# Fitting a nanobody to an archaeal winged helix protein

How can a few flexible loops hold a surface that mixes oily side chains with positive charges? The site on this winged helix DNA-binding protein from a Micrarchaeota archaeon spans helices, strands and a loop, with leucine, isoleucine and tyrosine lying among lysines and arginines. A binder has to cover nonpolar surface without leaving charged groups stripped of water and unpaired.

Target sequence: MPLSFIRDKPARVLLTLKDSSTPWHLSKIARSTGTTYVYVTKFISELARKGLVAIEAKGKKRLVKLTEKGILVANALDELKKKLE

Starting nanobody: QVQLQESGGGLVQPGGSLRLSCAASGRTEDYYSMGWFRQAPGKGREFVASIVFIDDSTDYTDSVKGRFTISRDNAKNTMYLQMNNLKPEDTATYYCARGLSFDLRDSESEYDHWGQGTQVTVSS

Backbone model:
């Protein structure tokens, strides 16, 4: 838990998605962040509505990538966490 | 608890059209896909169509492509199946179903809530 005013699960998901070399499908995001598939599905849907992630269709699966705005937000979050250590 | 209610079934002549509705009630915000399945007498339940909510991507079984269109109205929590150019082979009980993923799925085991079904009969 980095900080009480930074929600842990949303932060883990955003920071995990900074790795643009990984094909992030929902189940992999959930495993990598120690969260549930249901949680990830809900949160990614919210991020997509806010323009922070884009969804790429690969056959039956959906891959998640940060948008330019999402990268800026994730970097800002990462920088904030480091300054508060 | 999600409850699903199908409507819009009926008797129609070959070549005709019907629009099925699936109204969802209860806690629907945590479900991210829906599908239509059908069951003819003496047969197992088969996949017809699905839609995922994140990008409105759709999938159809081959025998209905170009004739059936799945859609949804998020504001009303309602999914639709527009069925055109109906054939006697389309006669079945149609079920709507809801899933927890925005990946496209065509197996009934990937859906966890089901309606009670609506009858579609295509006959002269």
């Amino acid at each position: 838990m980095p900080l009480s005013f930074i929600r842990d699960k949303p932060a883990r998901v955003l920071l995990t998605l900074k790795d643009s070399s990984t094909p992030w499908h929902l189940s992999k995001i959930a495993r990598s962040t120690g969260t549930t598939y249901v949680y990830v599905t809900k949160f990614i849907s919210e991020l997509a509505r806010k323009g922070l992630v884009a969804i790429e269709a690969k056959g039956k699966k959906r891959l998640v990538k940060l948008t330019e705005k999402g990268i800026l937000v994730a970097n800002a979050l990462d920088e904030l966490k480091k300054k508060l250590e | 608890q999600v409850q699903l209610q199908e409507s819009g079934g009926g008797l129609v002549q070959p070549g005709g059209s019907l629009r099925l509705s699936c109204a969802a009630s209860g806690r629907t915000e945590d479900y991210y896909s829906m599908g239509w399945f059908r069951q003819a007498p003496g047969k197992g339940r088969e996949f017809v169509a699905s839609i995922v909510f994140i990008d409105d991507s759709t999938d159809y079984t081959d025998s209905v492509k170009g004739r059936f269109t799945i859609s949804r109205d998020n504001a009303k929590n309602t999914m639709y199946l527009q069925m055109n150019n109906l054939k006697p082979e389309d006669t079945a009980t149609y079920y709507c179903a809801r899933g927890l993923s925005f990946d496209l799925r065509d197996s009934e085991s990937e859906y966890d809530h089901w309606g009670q079904g609506t009858q579609v009969t295509v006959s002269s």

All structures and binding outcomes here are predictions from modelled complexes, not measurements. Residues are numbered sequentially along each chain, not by an antibody scheme. Each step mutates the binder and compares it with the baseline, the best design so far. The starting nanobody has no reliably modelled position on the target.

## 1. Phenylalanine 102 to lysine and leucine 104 to asparagine

Two nonpolar residues in CDR3, the third binding loop, become polar, and neither has known contacts. Owing to these mutations, the complex is predicted to weaken. Its geometry stays uncertain. Losing nonpolar surface or adding positive charge near a basic site could hurt, but the two mutations cannot be separated.

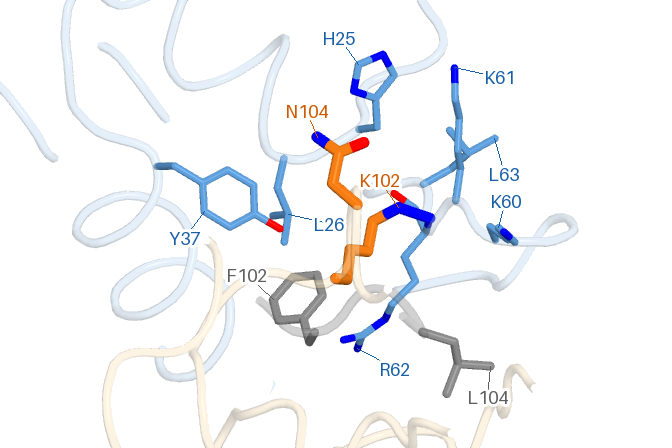
Phenylalanine 102 to lysine and leucine 104 to asparagine near target Leu26, Tyr37 and Lys60 to Leu63, with old side chains gray, new ones orange and target residues blue. Only one of the repeated predictions is pictured each time, with dashes for its possible hydrogen bonds; a bond that most other predictions lack is treated as absent in the text.

## 2. Phenylalanine 102 to leucine

The CDR3 ring, whose partners are unknown, becomes a smaller branched side chain. Predicted affinity is essentially unaltered, so the baseline stays. The variant is no easier to place, though keeping nonpolar character may explain the tolerance.

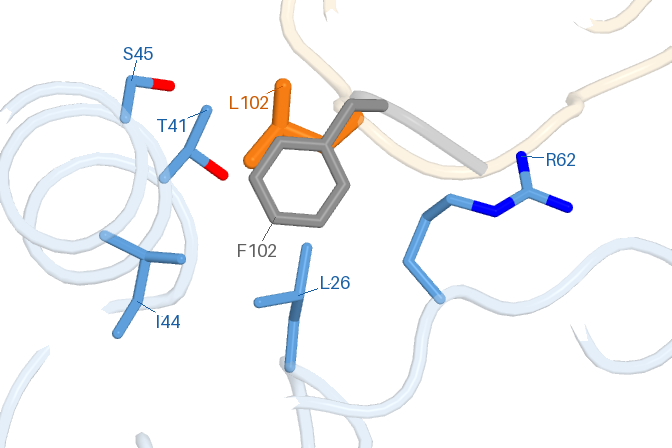
Phenylalanine 102 to leucine, with target Leu26, Thr41, Ile44, Ser45 and Arg62.

## 3. Aspartate 55 to glutamate

This CDR2 acid, with no established partner, gains one methylene. Following the mutation, the target is predicted to be bound less well than by the baseline. No dependable pose emerges. Since the charge is unchanged, length or flexibility may matter.

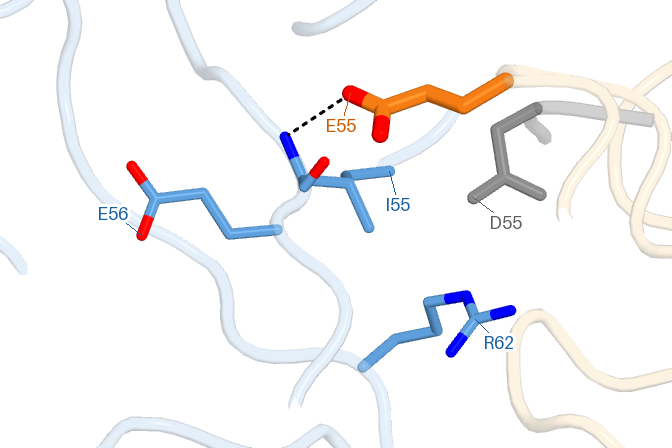
Binder aspartate 55 to glutamate, with target Ile55, Glu56 and Arg62.

## 4. Tyrosine 32 to serine and serine 57 to aspartate

CDR1 loses a ring and CDR2 gains an acid, both at positions without defined contacts. After these mutations, the binder is expected to hold the target more loosely than the baseline does. The docking remains unresolved, and neither mutation can be singled out.

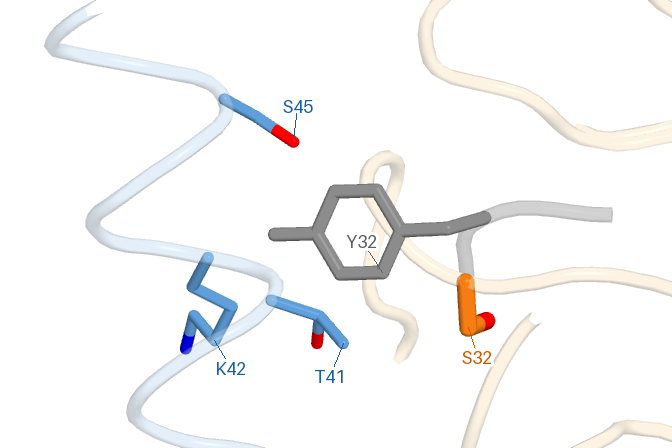
Tyrosine 32 to serine, with target Thr41, Lys42 and Ser45.

## 5. Serine 57 to glutamate and phenylalanine 102 to proline

A longer acid enters CDR2 and a proline enters CDR3, replacing residues whose partners are undetermined. All told, this variant is predicted to bind more weakly. It too lacks a trustworthy pose. Proline restricts the backbone and might distort the loop, but the glutamate could equally be responsible.

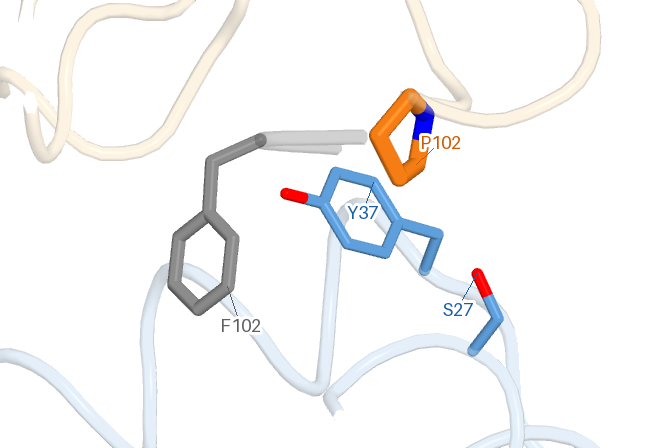
Phenylalanine 102 to proline, with the old binder laid onto the new pose and target Ser27 and Tyr37 drawn.

## 6. Leucine 104 to methionine

A branched CDR3 side chain, not yet tied to any target residue, becomes unbranched and more flexible. With methionine in place, predicted affinity falls. There are no reliable contacts to explain this, but nonpolar character alone seems insufficient here.

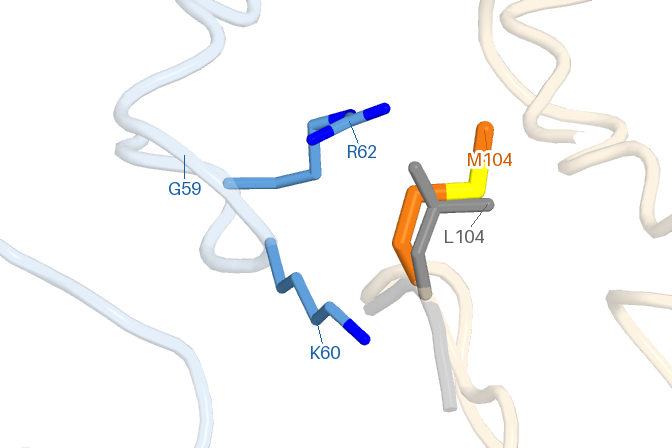
Leucine 104 to methionine, with target Gly59, Lys60 and Arg62.

## 7. Aspartate 103 to threonine

A CDR3 acid of unknown role becomes a neutral, branched alcohol. Owing to this mutation, the modelled complex weakens. Its arrangement is still unclear, although losing a negative charge near a basic surface is a plausible cost.

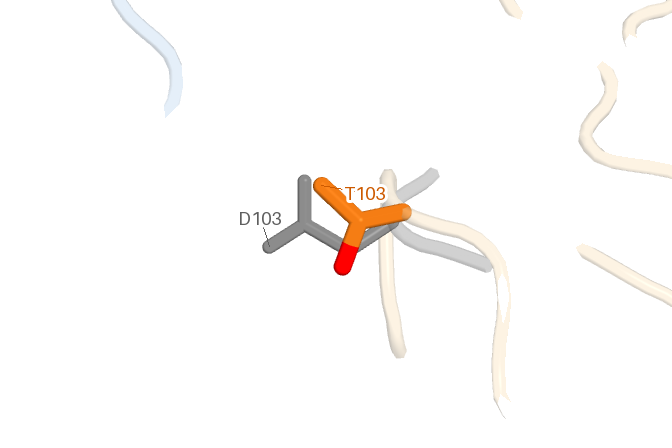
Aspartate 103 to threonine, with the old binder laid onto the new pose and no target residue close enough to draw.

## 8. Tyrosine 32 to glutamate

The CDR1 ring, which has no assigned contacts, gives way to an acid. Predicted affinity is improved, and Glu32 is carried into the new baseline.

The binder now settles into a definable pose, yet Glu32 makes no consistent contact with the target, so direct contacts do not explain the gain. The charge may complement the basic site from a distance, or the loop may sit differently. Serine here was not accompanied by a gain in step 4, though a second mutation clouds that comparison.

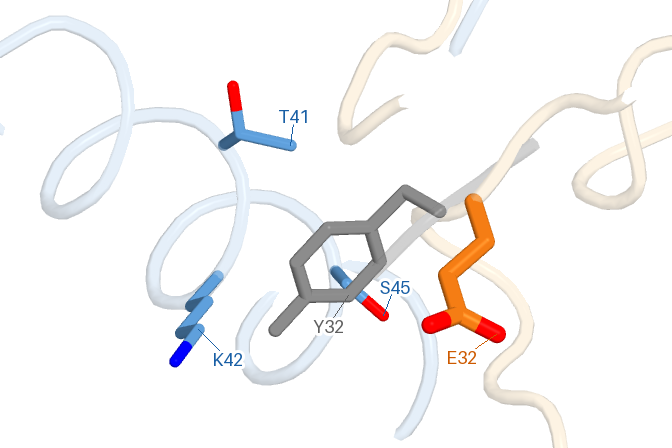
Tyrosine 32 to glutamate, with target Thr41, Lys42 and Ser45.

## 9. Leucine 104 to phenylalanine

In the baseline, binder Leu104 rests against target Lys60, and their backbones share a hydrogen bond. Following the mutation, the target is expected to be bound less well than by the baseline. The pose becomes uncertain. Together with the methionine result, this suggests that leucine's particular shape helps keep the two backbones aligned.

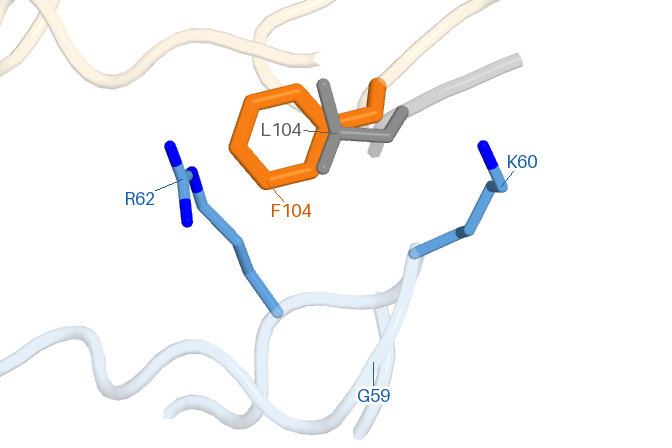
Leucine 104 to phenylalanine, with target Gly59, Lys60 and Arg62.

## 10. Phenylalanine 102 to aspartate

Binder Phe102 nestles among target Leu26, Ile44, Ile55 and Arg62. After the mutation, the binder is predicted to hold on far more loosely than the baseline does, and it can no longer be placed reliably. Despite the nearby arginine, this patch is mostly nonpolar, so a carboxylate would probably shed water with little in return.

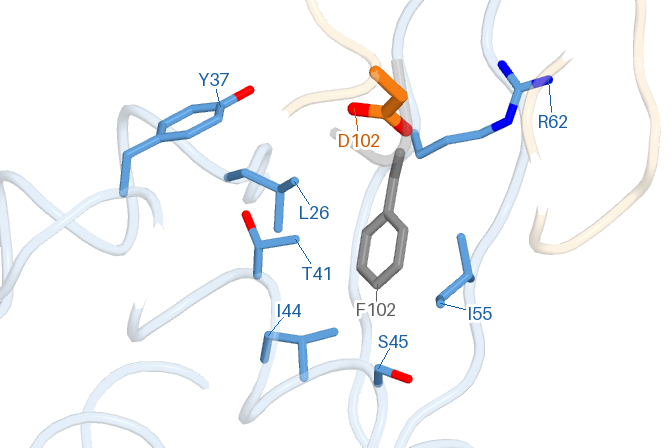
Phenylalanine 102 to aspartate, with the variant laid onto the earlier pose among target Leu26, Tyr37, Thr41, Ile44, Ser45, Ile55 and Arg62.

## 11. Serine 57 to glutamate

Binder Ser57 in CDR2 forms a hydrogen bond with target Arg62. All told, the glutamate variant is computed to bind more weakly, and its pose is poorly defined. An acid might seem a natural partner, but binder Asp55 already pairs with that arginine. A second, longer acid may crowd or repel it, which also fits steps 4 and 5.

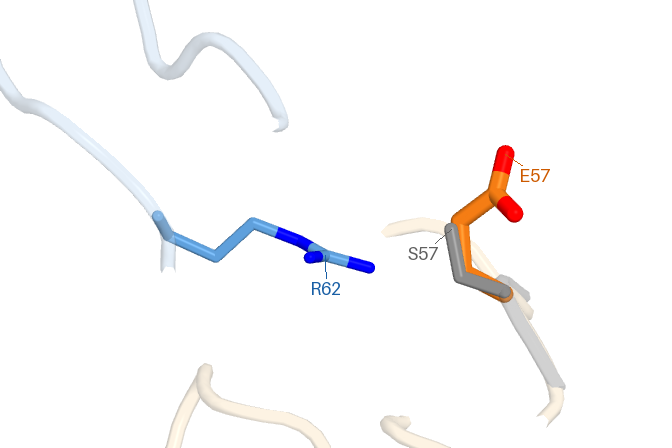
Binder serine 57 to glutamate, with target Arg62.

## 12. Aspartate 55 to glutamine and aspartate 106 to glutamate

Binder Asp55 forms a salt bridge with target Arg62, and binder Asp106 forms one with target Lys60. When both mutations go in, predicted affinity falls sharply. No credible pose remains. Neutralizing one acid and lengthening the other may disturb both bridges, though their shares of the loss are unknown.

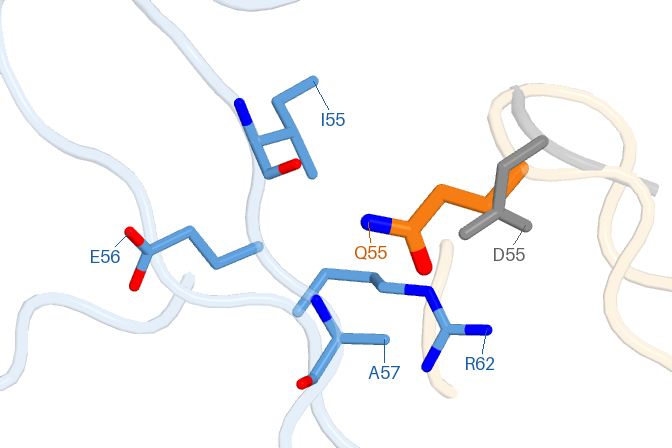
Binder aspartate 55 to glutamine, with the variant laid onto the earlier pose beside target Ile55, Glu56, Ala57 and Arg62.

## 13. Aspartate 103 to histidine

Binder Asp103 lies against target Lys61 and hydrogen bonds to the backbone of target Arg62. Owing to this mutation, the complex is predicted to weaken. The new contacts cannot be resolved. Histidine can form hydrogen bonds, but its bulkier, mostly neutral ring probably cannot reproduce the carboxylate's fit.

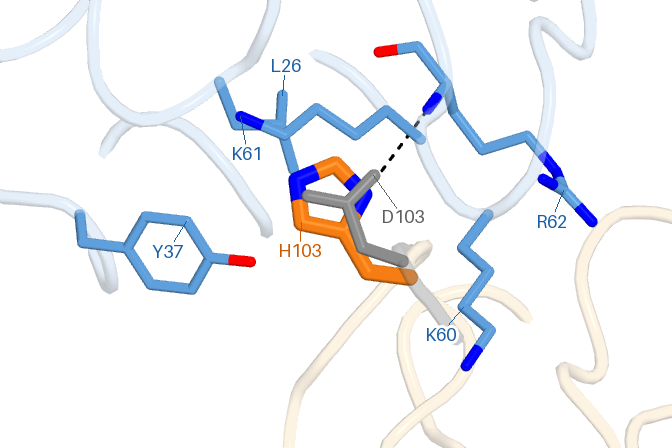
Aspartate 103 to histidine, with target Leu26, Tyr37, Lys60, Lys61 and Arg62.

## 14. Tyrosine 31 to leucine

Binder Tyr31 in CDR1 covers Thr41, Lys42 and Ser45 on a target helix. Predicted affinity is compromised, and the docking becomes ambiguous. A broad ring with a polar tip probably suits this partly polar surface better than a shorter aliphatic group.

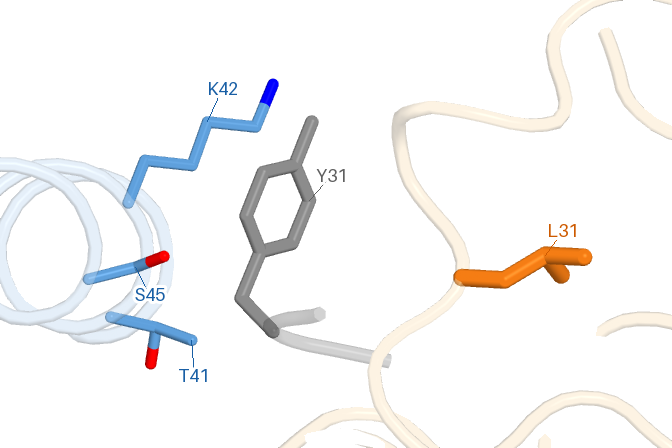
Tyrosine 31 to leucine, with the variant laid onto the earlier pose beside target Thr41, Lys42 and Ser45.

## 15. Aspartate 103 to glycine

This mutation removes the side chain of the residue that meets target Lys61 and the Arg62 backbone. Following it, the target is predicted to be bound far less well than by the baseline, with no settled pose. Threonine, histidine and glycine all lack the carboxylate, suggesting that it matters. Glycine may add a further cost by loosening the loop.

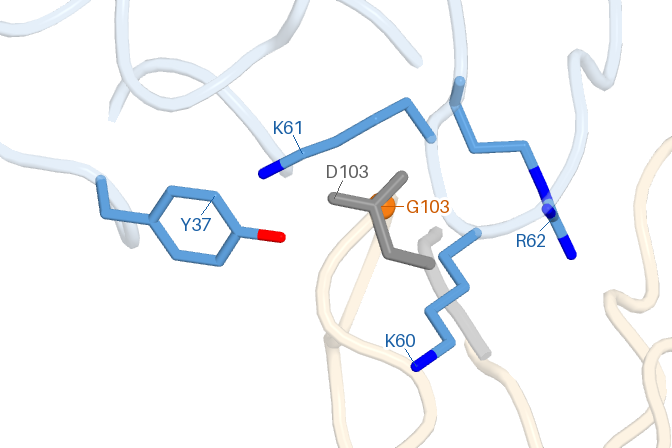
Aspartate 103 to glycine, with target Tyr37, Lys60, Lys61 and Arg62.

## 16. Phenylalanine 102 to leucine

The mutation from step 2 returns, now alongside Glu32, with the Phe102 ring touching target Leu26, Ile44, Ile55 and Arg62. After it, the binder is predicted to hold the target more tightly than the baseline does, and Leu102 is carried forward.

Leucine keeps target Leu26 and Ile44, gains Thr41, and gives up Ile55 and Arg62. Binder Leu100 also loses its contact with target Val38. The smaller side chain may seat better against the helices, so fit seems to count for more than contact area. Its neutral showing in step 2 suggests that the benefit depends on the Glu32 background.

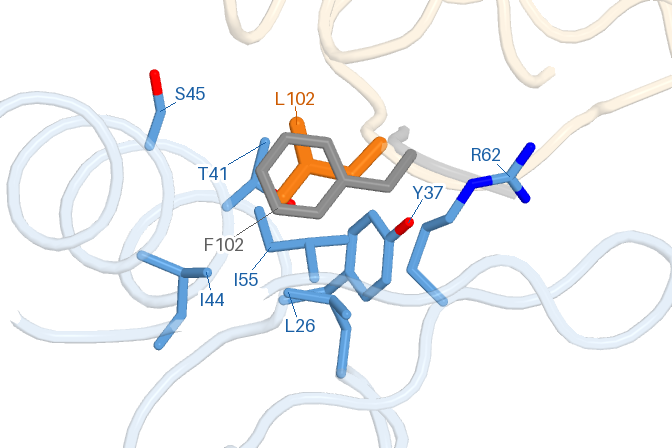
Phenylalanine 102 to leucine, with target Leu26, Tyr37, Thr41, Ile44, Ser45, Ile55 and Arg62.

## 17. Serine 57 to glycine and serine 101 to histidine

Binder Ser57 hydrogen bonds to target Arg62, and binder Ser101 in CDR3 does so to target Tyr37. All told, this variant is predicted to bind more strongly, and both mutations join the baseline.

Gly57 only grazes Arg62, while His101 lies against Tyr37. Contact between the rings may outweigh the lost hydrogen bonds, and glycine may leave room around the arginine. Neither mutation is tested alone, so the credit belongs to the pair.

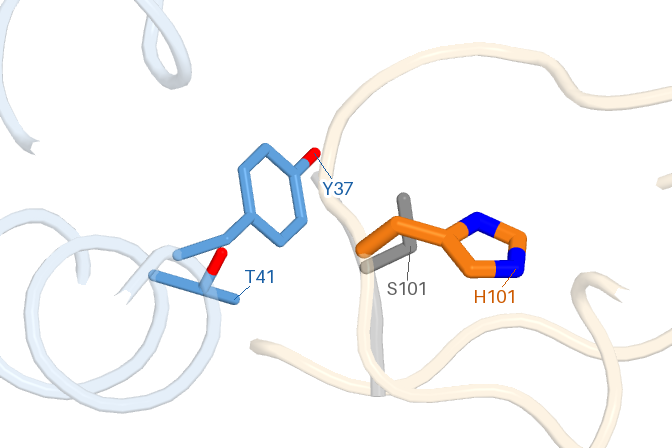
Serine 101 to histidine, with target Tyr37 and Thr41.

## 18. Aspartate 55 to phenylalanine

Binder Asp55 still forms its salt bridge with target Arg62. With phenylalanine in its place, predicted affinity falls steeply, and the pose is no longer dependable. The ring cannot supply the ion pair. Since glutamate also fares worse, this position probably needs both negative charge and short reach.

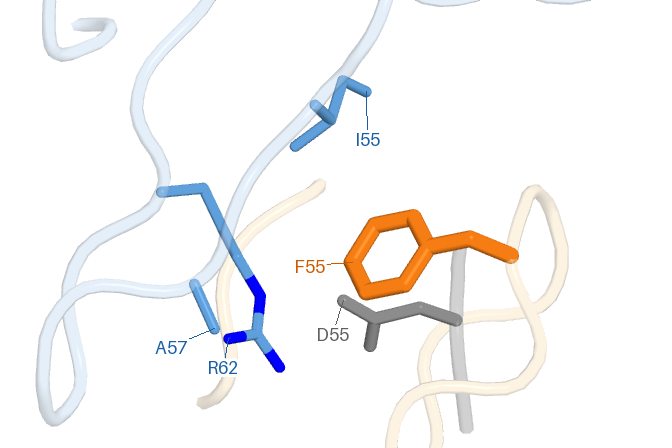
Binder aspartate 55 to phenylalanine, with target Ile55, Ala57 and Arg62.

## The resulting design

The best design is that of step 17, carrying Glu32, Gly57, His101 and Leu102. It is predicted to bind far better than the starting nanobody, with a confidently modelled interface.

Final sequence: QVQLQESGGGLVQPGGSLRLSCAASGRTEDYESMGWFRQAPGKGREFVASIVFIDDGTDYTDSVKGRFTISRDNAKNTMYLQMNNLKPEDTATYYCARGLHLDLRDSESEYDHWGQGTQVTVSS

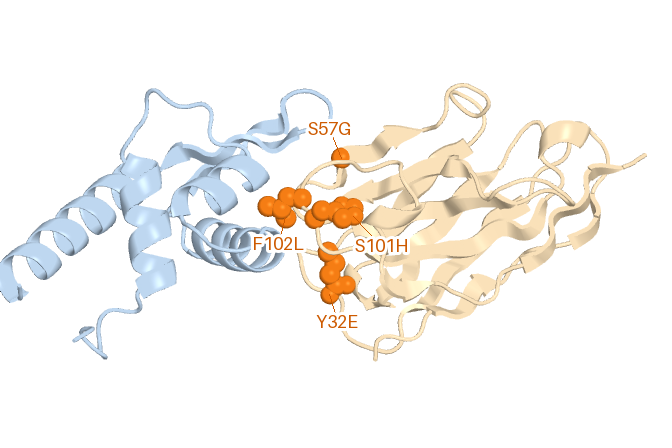
The whole final complex, with the target pale blue, the binder pale orange and side chains that differ from the start as orange spheres.

## What this target wants from a binder

The predictions favor a compact nonpolar contact surrounded by precisely placed acids. In CDR3, binder Leu102 meets target Leu26 and Thr41, while Leu104 lies along target Lys60 and bonds to its backbone. Binder Asp103 touches target Lys61 and hydrogen bonds to Tyr37 and the Arg62 backbone. Target Tyr37 also receives a ring contact from binder His101 and a hydrogen bond from Arg105.

Around this core, binder Asp55 pairs with target Arg62, Asp59 and Asp106 with target Lys60, and Asp30 with target Arg49. Binder Tyr31 covers the helix at Thr41, Lys42 and Ser45, and binder Ile54 meets target Ile55. Positions 30, 54, 59 and 105 are never mutated, so their importance rests on the model alone.

The predictions favor keeping aspartate at 55 and 103, tyrosine at 31 and leucine at 102 and 104, along with glutamate at 32 and the Gly57 and His101 pair. They argue against charge at 102, an acid at 57, and methionine or phenylalanine at 104. Even on this basic surface, negative charge appears to help only where its position and reach suit the site.